A nanobody against a Burkholderiaceae metallo-endopeptidase domain

A binder that buries polar groups must replace the hydrogen bonds they made with water. The site considered here, on a lysine-specific metallo-endopeptidase domain-containing protein from Burkholderiaceae, posed that problem on a mixed surface: helices bearing nonpolar patches lay beside loops rich in acids, histidines and small polar residues. All structures and binding outcomes below came from computation, and none from experiment.

Target sequence: MGNQTTVAETTTNTIAGSQHFADVDLRPICENMTNPEFRAVFAKAQAKAIEKLDARVVSLQRWSQYEKDRVFKWFGRADEATRMHLLTGLTKVVKVVRSFNENNVVRTGSAADLATGCTPNPVGTDGEAAHVCAPDTATHTIAISARFCTMRPWTANADSHVSTIIHEATHFHDTMSSTDDQYTITRFLPEWGRSHPVLAINNADSIAGYVVDGD

Starting nanobody (VHH) sequence: QVQLQESGGGLVQAGSSLRLACAATGSISSIQQMGWYRQAPGKQRGMVAIILSTGFTLYADSVKGRFTISRDNAKNTVYLQMNSLKPEDTATYYCHAILYDESRYSRGAGHYWGQGTQVTVSS

Co-folded model of the target and the binder:
């Protein structure tokens, strides 16, 4: 019956010696590593995401010409409204990213993922690195998919574990409620943003790309 | 299936005000962005104003200070208050919305347009 094993016995107040068995989902989050190995990989990417988010928040607060140019590069606008949108949103995003732990970083299709209440994707959709349920402001659960497991940990100019964590955290209704109008961080994504500033301003990969971009 | 219904257009004199409304109906799970675009004869359709579900707003330079976008999330309705109307504001005004599709793994895939409402500003 898959990877389920009956493990922990619970002690109850009812009858001496009685035991309750709980099913534990032992399926790995990533097939190419153990869950402890995955937790170490995720924690490293999480720490880097927090570093990049904190730096961006500080830079948006200072609002130097360098930061105006960076915002214009990615979004095609560098006005006060755009600054405040990014500053307010990324401040909320970093709080959510800090909250990721073993209880809300889960496998796609696990009981914890299904409990978020969003409609499951059709079976066989393997191209996604992760997903979140945008209305899930109670747990902020992020579900890991197969692509995350083979993705590079970090880079400033392409998809990575770090940019995926940031991308997914922007989707929550209590962070940025971002959309997915243009996927994939490439050297062309900023150009797309300058031609489509109305879409780019809340496009998850444009926001993640802006955060992870080189100094 | 999402439908956008505009209302509030008409013919007015320069300096007047109008208020456009756009109600979203149908199979709506969540609206990420709503907005107004306009197209005058011989011109390309252009953004007038947008509002995100977070409350962030963005305006075209030509309308900033004169137009105000707002929304009522309970009614899934966006409004455009248009003050100090000029003949240059004459156009067909289109409501636009970006919504979740039904899959939680897909966001912003649904782009929806209204049929348009005419605003004509006479000098």

Residues are numbered sequentially along each chain, with no antibody numbering scheme. At the start, the binder's second complementarity-determining loop (CDR2) lay mainly against the target's helices, while CDR1 and CDR3 met its loops. Each design was made from the best one so far, called the reference, and compared with it. Mutations always refer to the binder.

Design 1. In silico, Phe56→Tyr + Arg107→Asn raised affinity for the target. In CDR2, Tyr56 kept the ring's contacts with target Ala81, His85 and Ile201 and added a hydrogen bond to Thr82. In CDR3, Arg107 had only grazed target Asp180, whereas the shorter Asn107 hydrogen-bonded to Asn121. Binder Ser30, Ser103 and Ser106 also gained contacts. Better pairing of polar groups may explain the gain, although neither mutation could be credited separately. Both were carried into the new reference.

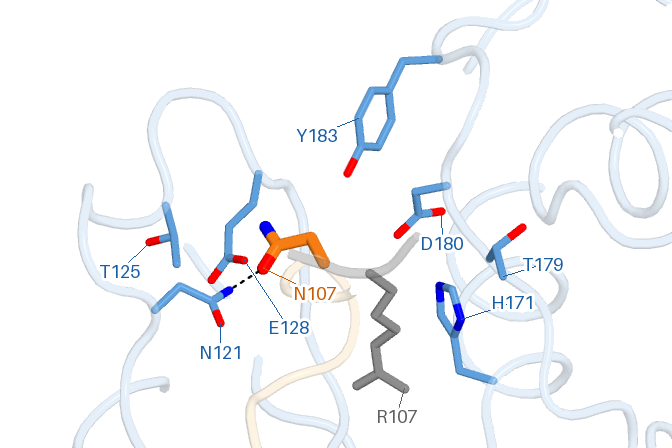
Arg107→Asn near target Asn121, Asp180 and Tyr183, with the old side chain gray, the new one orange and target residues blue. Only one of the repeated predictions is pictured each time, with dashes for its possible hydrogen bonds; only those that persist from model to model count as bonds in the text.

Design 2. Introducing Leu52→Phe + Gly108→His sharply decreased predicted affinity. Leu52, in CDR2, had rested against target Asn202, while Gly108, in CDR3, had no steady contact. The variant could not be placed reliably on the target, so its contacts offered no explanation. Crowding by the phenyl ring and loss of glycine's backbone freedom were both possible. The reference stood.

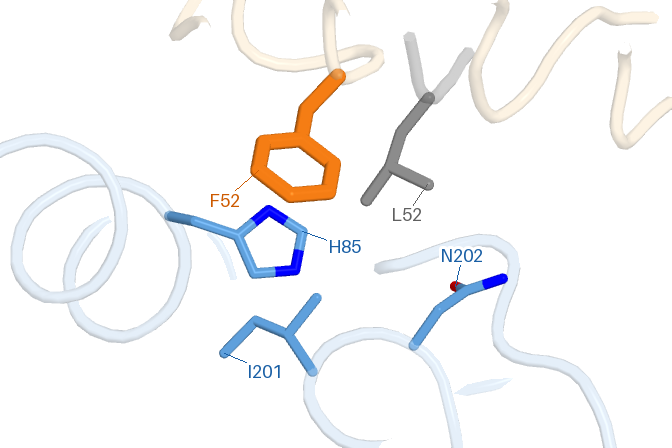
Leu52→Phe beside target His85, Ile201 and Asn202.

Design 3. Ser53→Ala improved predicted binding. This CDR2 serine had hydrogen-bonded to target Ser177 in the starting design but only brushed it in the reference, as did the alanine. The contacts thus left the gain unexplained, though removing a poorly paired hydroxyl may have lowered the cost of shedding water. Ala53 was carried forward.

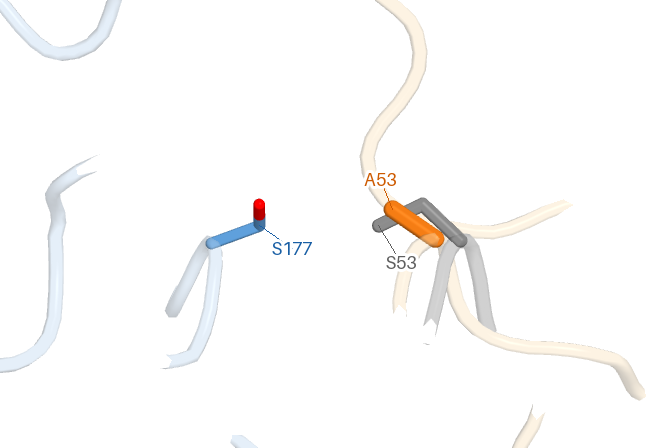
Ser53→Ala near target Ser177.

Design 4. When Tyr56→Thr + Ser103→Thr was introduced, modelled binding improved. Thr56 gave up the ring's contacts with target Ala81, Thr82 and Ile201 but hydrogen-bonded to His85, and binder Leu58 now reached Ile201. In CDR3, Thr103 preserved the serine's backbone hydrogen bonding to target Thr119 and its contact with Cys118, while also touching Pro135, plausibly through the added methyl group. These gains apparently outweighed the losses, which included contacts of binder Gln32, Leu58 and Ser106. The design became the reference.

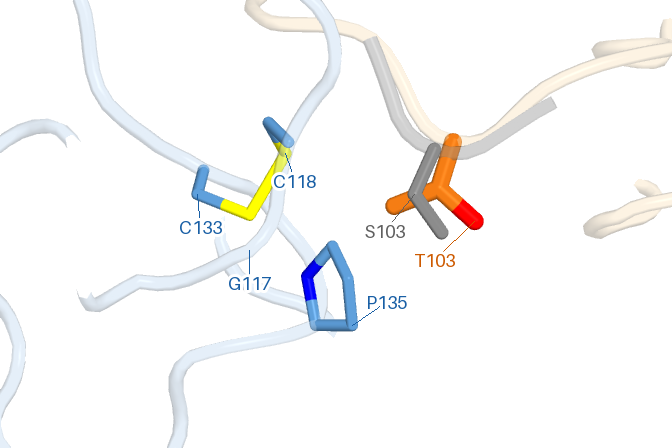
Ser103→Thr beside target Cys118, Cys133 and Pro135.

Design 5. With Ser30→Phe + Arg104→Thr applied, predicted binding went down steeply. In CDR1, Phe30 lay against target His173 and Ser177, where serine had only skimmed His173. In CDR3, Arg104 had loosely followed the target loop from Cys118 to Pro122, but threonine made no steady contact. Binder Tyr105 also lost its hold on target Asp113, and binder Ser106 its hydrogen bond to target Glu168, suggesting that CDR3 had been unsettled. Neither mutation was kept.

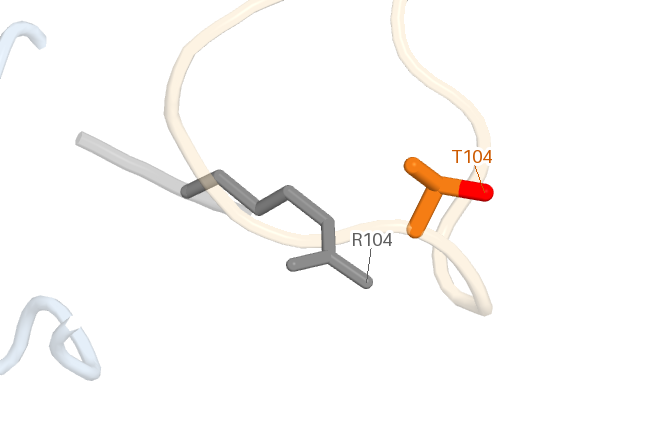
Arg104→Thr, with the old binder laid onto the new pose and no target residue close enough to be drawn.

Design 6. In silico, Thr56→Val + Thr103→Ser lowered affinity. Valine, which resembles threonine in shape but lacks its hydroxyl, still touched target His85 but could not hydrogen-bond to it. Ser103 retained the bonding to target Thr119 and the contact with Cys118, yet no longer reached Pro135. The lost hydroxyl, the lost methyl or both could have been responsible. Both threonines stayed in the reference.

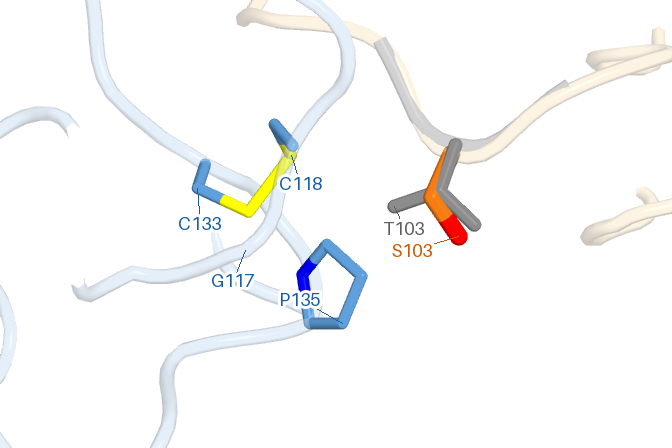
Thr103→Ser beside target Cys118, Cys133 and Pro135.

Design 7. Introducing Arg104→Thr + Ala109→Pro greatly decreased predicted affinity. Both positions lay in CDR3, where Arg104 had lightly touched target Cys118 to Pro122 and Ala109 had no stable partner. No dependable complex emerged, so new contacts could not be assessed. Arg104→Thr had now appeared in two large losses, hinting that the arginine mattered more than its light contacts implied. The reference was unchanged.

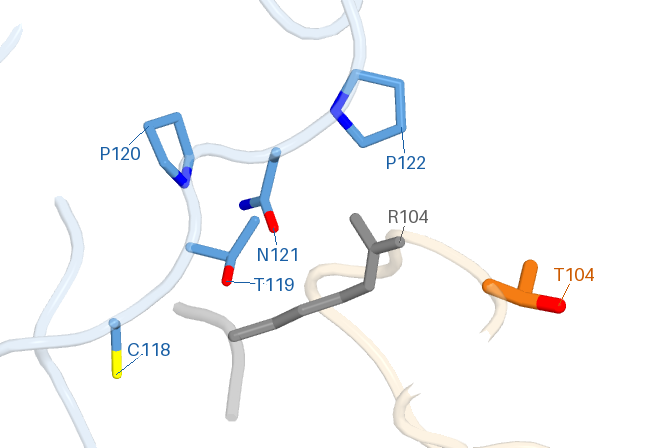
Arg104→Thr near target Cys118 to Pro122, with the variant laid onto the earlier design's pose.

Design 8. Leu58→Trp + Asn107→Trp severely weakened predicted binding. In CDR2, Leu58 had touched target Arg77 and Ile201, and tryptophan extended this to Thr82, Pro197 and Val198. Trp107 leaned on target Asn121, which asparagine had only grazed in this reference. However, the binder shifted, losing the Thr56 hydrogen bond to target His85, the Leu52 contact with target Asn202 and the Thr103 contact with target Cys118. The added bulk seemed to win local contacts at the expense of overall fit, and the pair was discarded.

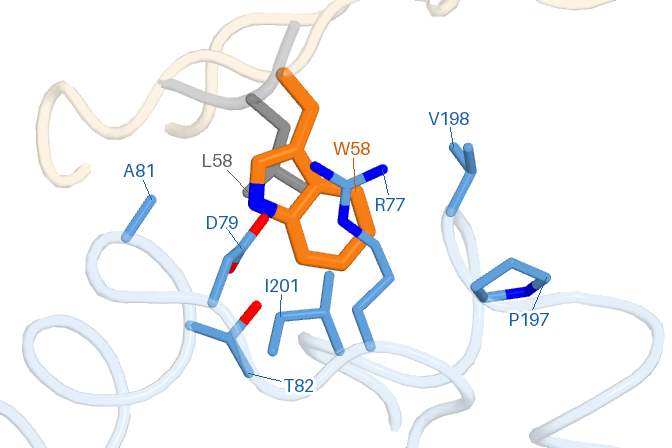
Leu58→Trp among target Arg77, Thr82, Pro197, Val198 and Ile201.

Design 9. When Ile50→Glu + Tyr105→Phe was introduced, modelled binding weakened greatly. Glu50, in CDR2, still touched target Val198, but set a charge against a nonpolar side chain. In CDR3, Phe105 kept the ring's contacts with target Asp113, Cys118 to Pro120, His131 and Cys133 and added Val132, but lost tyrosine's hydrogen bonds to Asp113 and its backbone. The binder shifted, and its Ser106 parted from target Glu168. Either mutation could have been costly, and neither was retained.

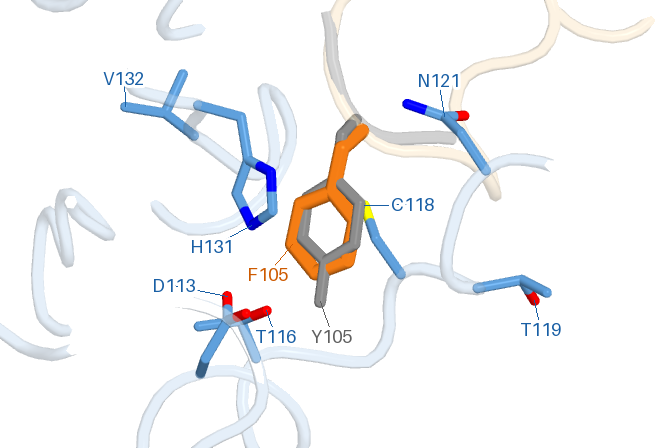
Tyr105→Phe among target Asp113, Cys118, Thr119, His131 and Val132.

Design 10. With Gln32→Asn + Thr56→Phe applied, computed binding fell sharply. In CDR1, Asn32 kept the contact with target Thr179 and added a hydrogen bond to the backbone of Ser177. Phe56 recovered its original contacts with target Ala81, Thr82 and Ile201, but touched His85 without hydrogen-bonding to it. Binder Leu58 lost target Ile201, and binder Thr103 lost target Cys118. The result was consistent with a preference for threonine at 56, although Asn32 might have contributed. The reference stood.

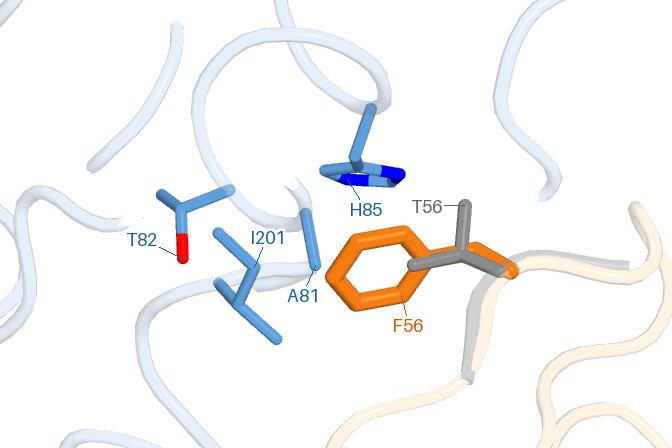
Thr56→Phe beside target Ala81, Thr82, His85 and Ile201.

Design 11. In silico, Ser30→Gly + Tyr105→Asp lowered affinity drastically. Ser30 had made only glancing contact with target His173, whereas Tyr105 had been extensively engaged. The variant's placement was too uncertain to interpret. The likelier cause was Asp105, which removed the ring and would have brought a negative charge toward target Asp113. Both mutations were dropped.

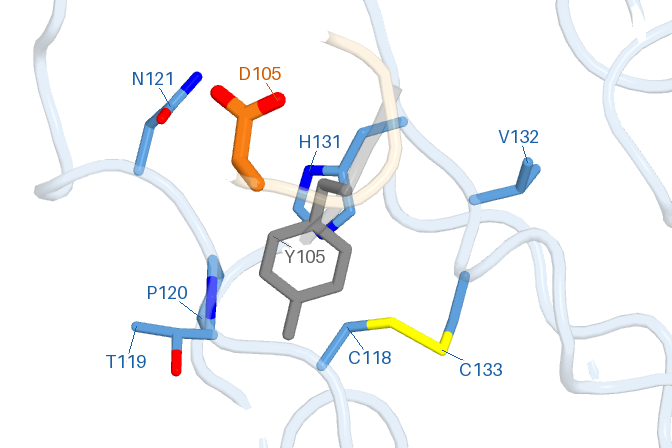
Tyr105→Asp near target Cys118, Thr119, Pro120, His131 and Cys133.

Design 12. Introducing Ala109→Pro alone decreased predicted affinity. Proline touched target Thr179 where alanine had no steady contact, so the contacts did not account for the loss; its ring may have constrained CDR3 unfavorably. The decline was smaller than in design 7, which implicated Arg104→Thr in the additional loss there. Ala109 remained.

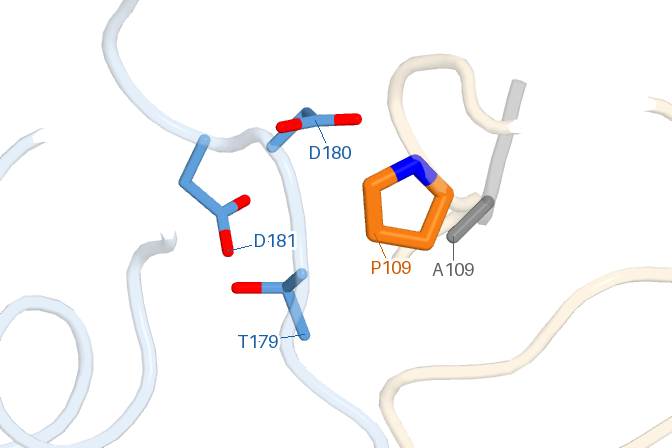
Ala109→Pro near target Thr179, Asp180 and Asp181.

Design 13. Ala53→Ile + Ser106→Gln weakened predicted binding. Ile53, like alanine, scarcely reached target Ser177. In CDR3, Ser106 had hydrogen-bonded to target Glu168, paired backbones with Val132 and touched His171. Gln106 exchanged these for a backbone hydrogen bond to target Asn121 and a contact with Glu128. The binder shifted, and its His111 lost a hydrogen bond to target Asp181. The longer side chain probably fitted poorly in serine's place, though an effect of Ile53 was not excluded. Neither was adopted.

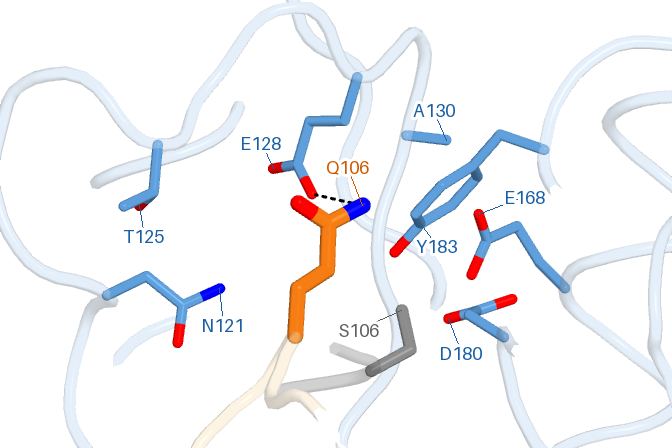
Ser106→Gln among target Asn121, Glu128, Glu168 and Asp180.

Design 14. When Leu58→Ile + Tyr105→Phe was introduced, modelled binding weakened greatly. Ile58 kept target Arg77 but lost Ile201. Phe105 again preserved the ring contacts and forfeited the hydrogen bonds to target Asp113, which a new backbone bond to Thr119 evidently did not offset. Binder Leu52 also lost target Asn202, and binder Thr56 its bond to target His85. Together with design 9, this pointed to the tyrosine hydroxyl without isolating it. The reference was retained.

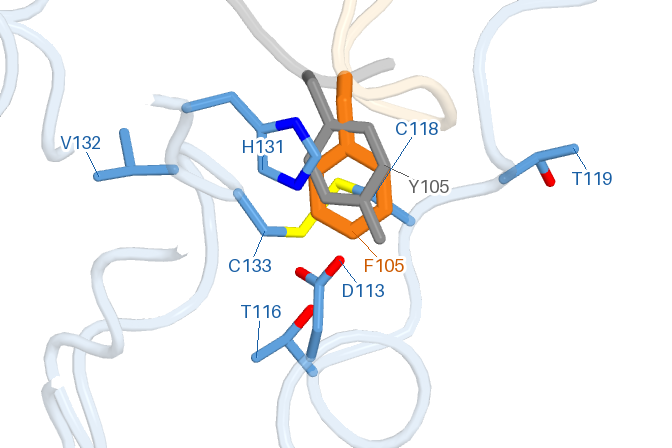
Tyr105→Phe among target Asp113, Cys118, His131 and Cys133.

Design 15. With Glu102→Lys + Tyr105→Ser applied, predicted binding dropped steeply. Neither glutamate nor lysine at CDR3 position 102 made steady contact. Ser105 touched only target Thr119, the binder shifted, and its Thr103 lost both target Cys118 and the backbone bonding to Thr119. A hydroxyl without the ring to position it appeared insufficient, although the charge reversal may also have mattered. The pair was set aside.

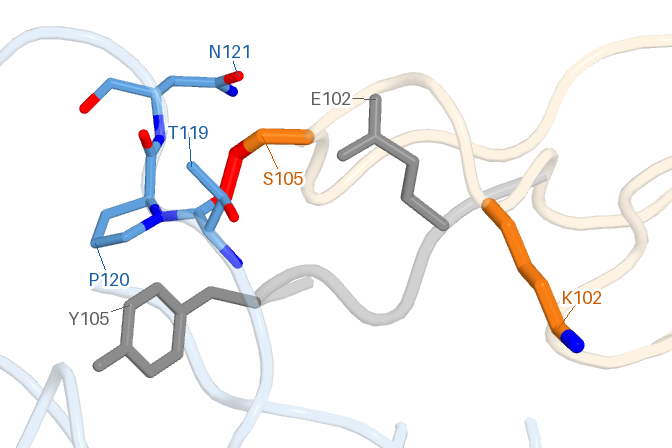
Glu102→Lys + Tyr105→Ser near target Thr119, Pro120 and Asn121, with the old binder laid onto the new pose.

Design 16. In silico, Glu102→Asp lowered affinity. Unlike the unengaged glutamate, aspartate touched target Pro135 and hydrogen-bonded to His173, but neighboring binder Thr103 lost target Cys118. Drawing the shorter acid against the target may have disturbed CDR3 more than the new bond repaid. Glu102 was kept.

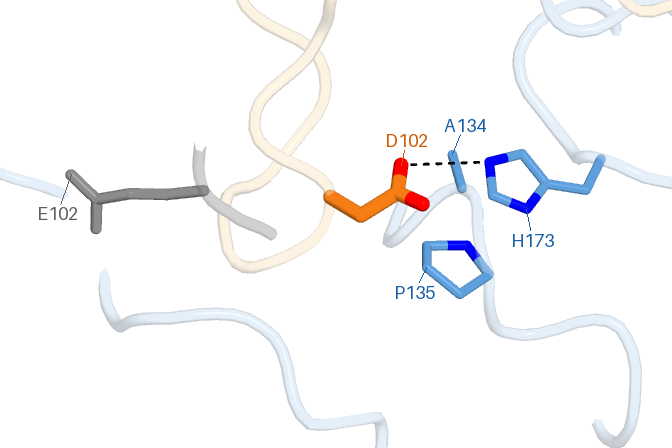
Glu102→Asp near target Ala134, Pro135 and His173, with the old binder laid onto the new pose.

Design 17. Introducing Leu52→Asn + Tyr105→Asn greatly decreased predicted affinity. Leu52 had lain against target His85 and Asn202, and Tyr105 had spanned target Asp113 and the adjacent loops. No credible binding arrangement was found. Small amides presumably could not replace this packing in CDR2 and CDR3 at once, and the reference stood.

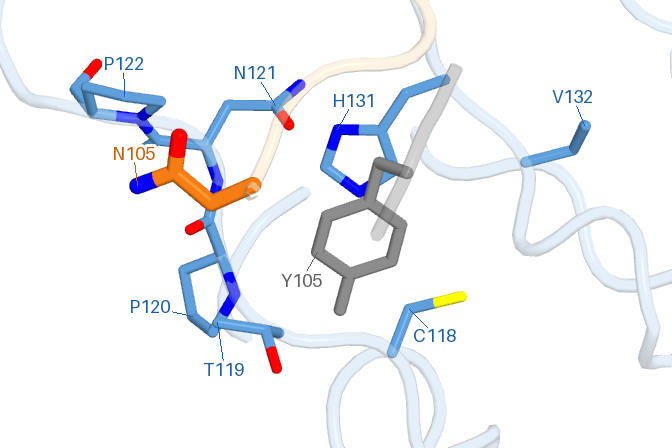
Tyr105→Asn near target Cys118, Thr119, Pro120 and His131, with the variant laid onto the earlier design's pose.

The best overall was design 4, which differed from the start by Ser53→Ala + Phe56→Thr + Ser103→Thr + Arg107→Asn. It had a confidently modelled interface and was predicted to bind far better than the starting nanobody.

Final sequence: QVQLQESGGGLVQAGSSLRLACAATGSISSIQQMGWYRQAPGKQRGMVAIILATGTTLYADSVKGRFTISRDNAKNTVYLQMNSLKPEDTATYYCHAILYDETRYSNGAGHYWGQGTQVTVSS

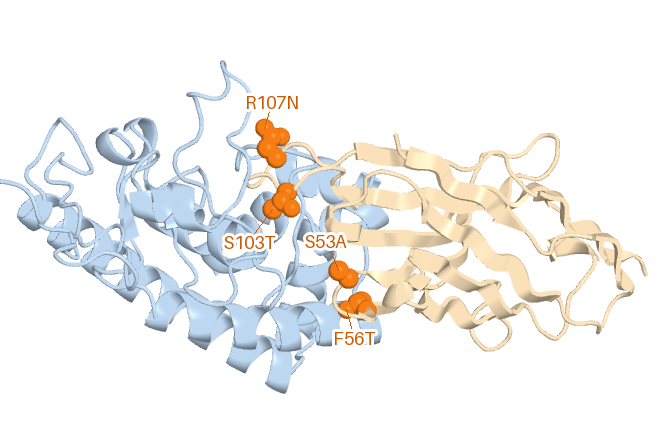
The final complex, with the target pale blue, the binder pale orange and the side chains that differ from the start shown as orange spheres.

Against the target's loops, the predictions favored a closely fitted CDR3. Binder Tyr105 supplied a ring against target Cys118 to Pro120, His131 and Cys133, and a hydroxyl for Asp113; every design that replaced it fared far worse, though each carried another mutation. Threonine at binder position 103 suited target Cys118, Thr119 and Pro135, and a small serine at 106 suited target Val132 and Glu168. Binder His111 added a hydrogen bond to target Asp181, while Arg104 and Asn107 were worth retaining despite their light contacts.

Against the helices, the predictions favored a compact hydrogen-bonding residue at binder position 56 for target His85, with moderate aliphatic side chains nearby: Leu52 for target His85 and Asn202, Leu58 for target Arg77 and Ile201, and Met47 and Ile50 for target Val198. Alanine was preferred to serine at binder position 53. The changes to avoid, judged mostly from paired mutations, were large rings at binder positions 52 and 58, a charge beside target Val198, proline at binder position 109, and any new contact gained by displacing the established ones.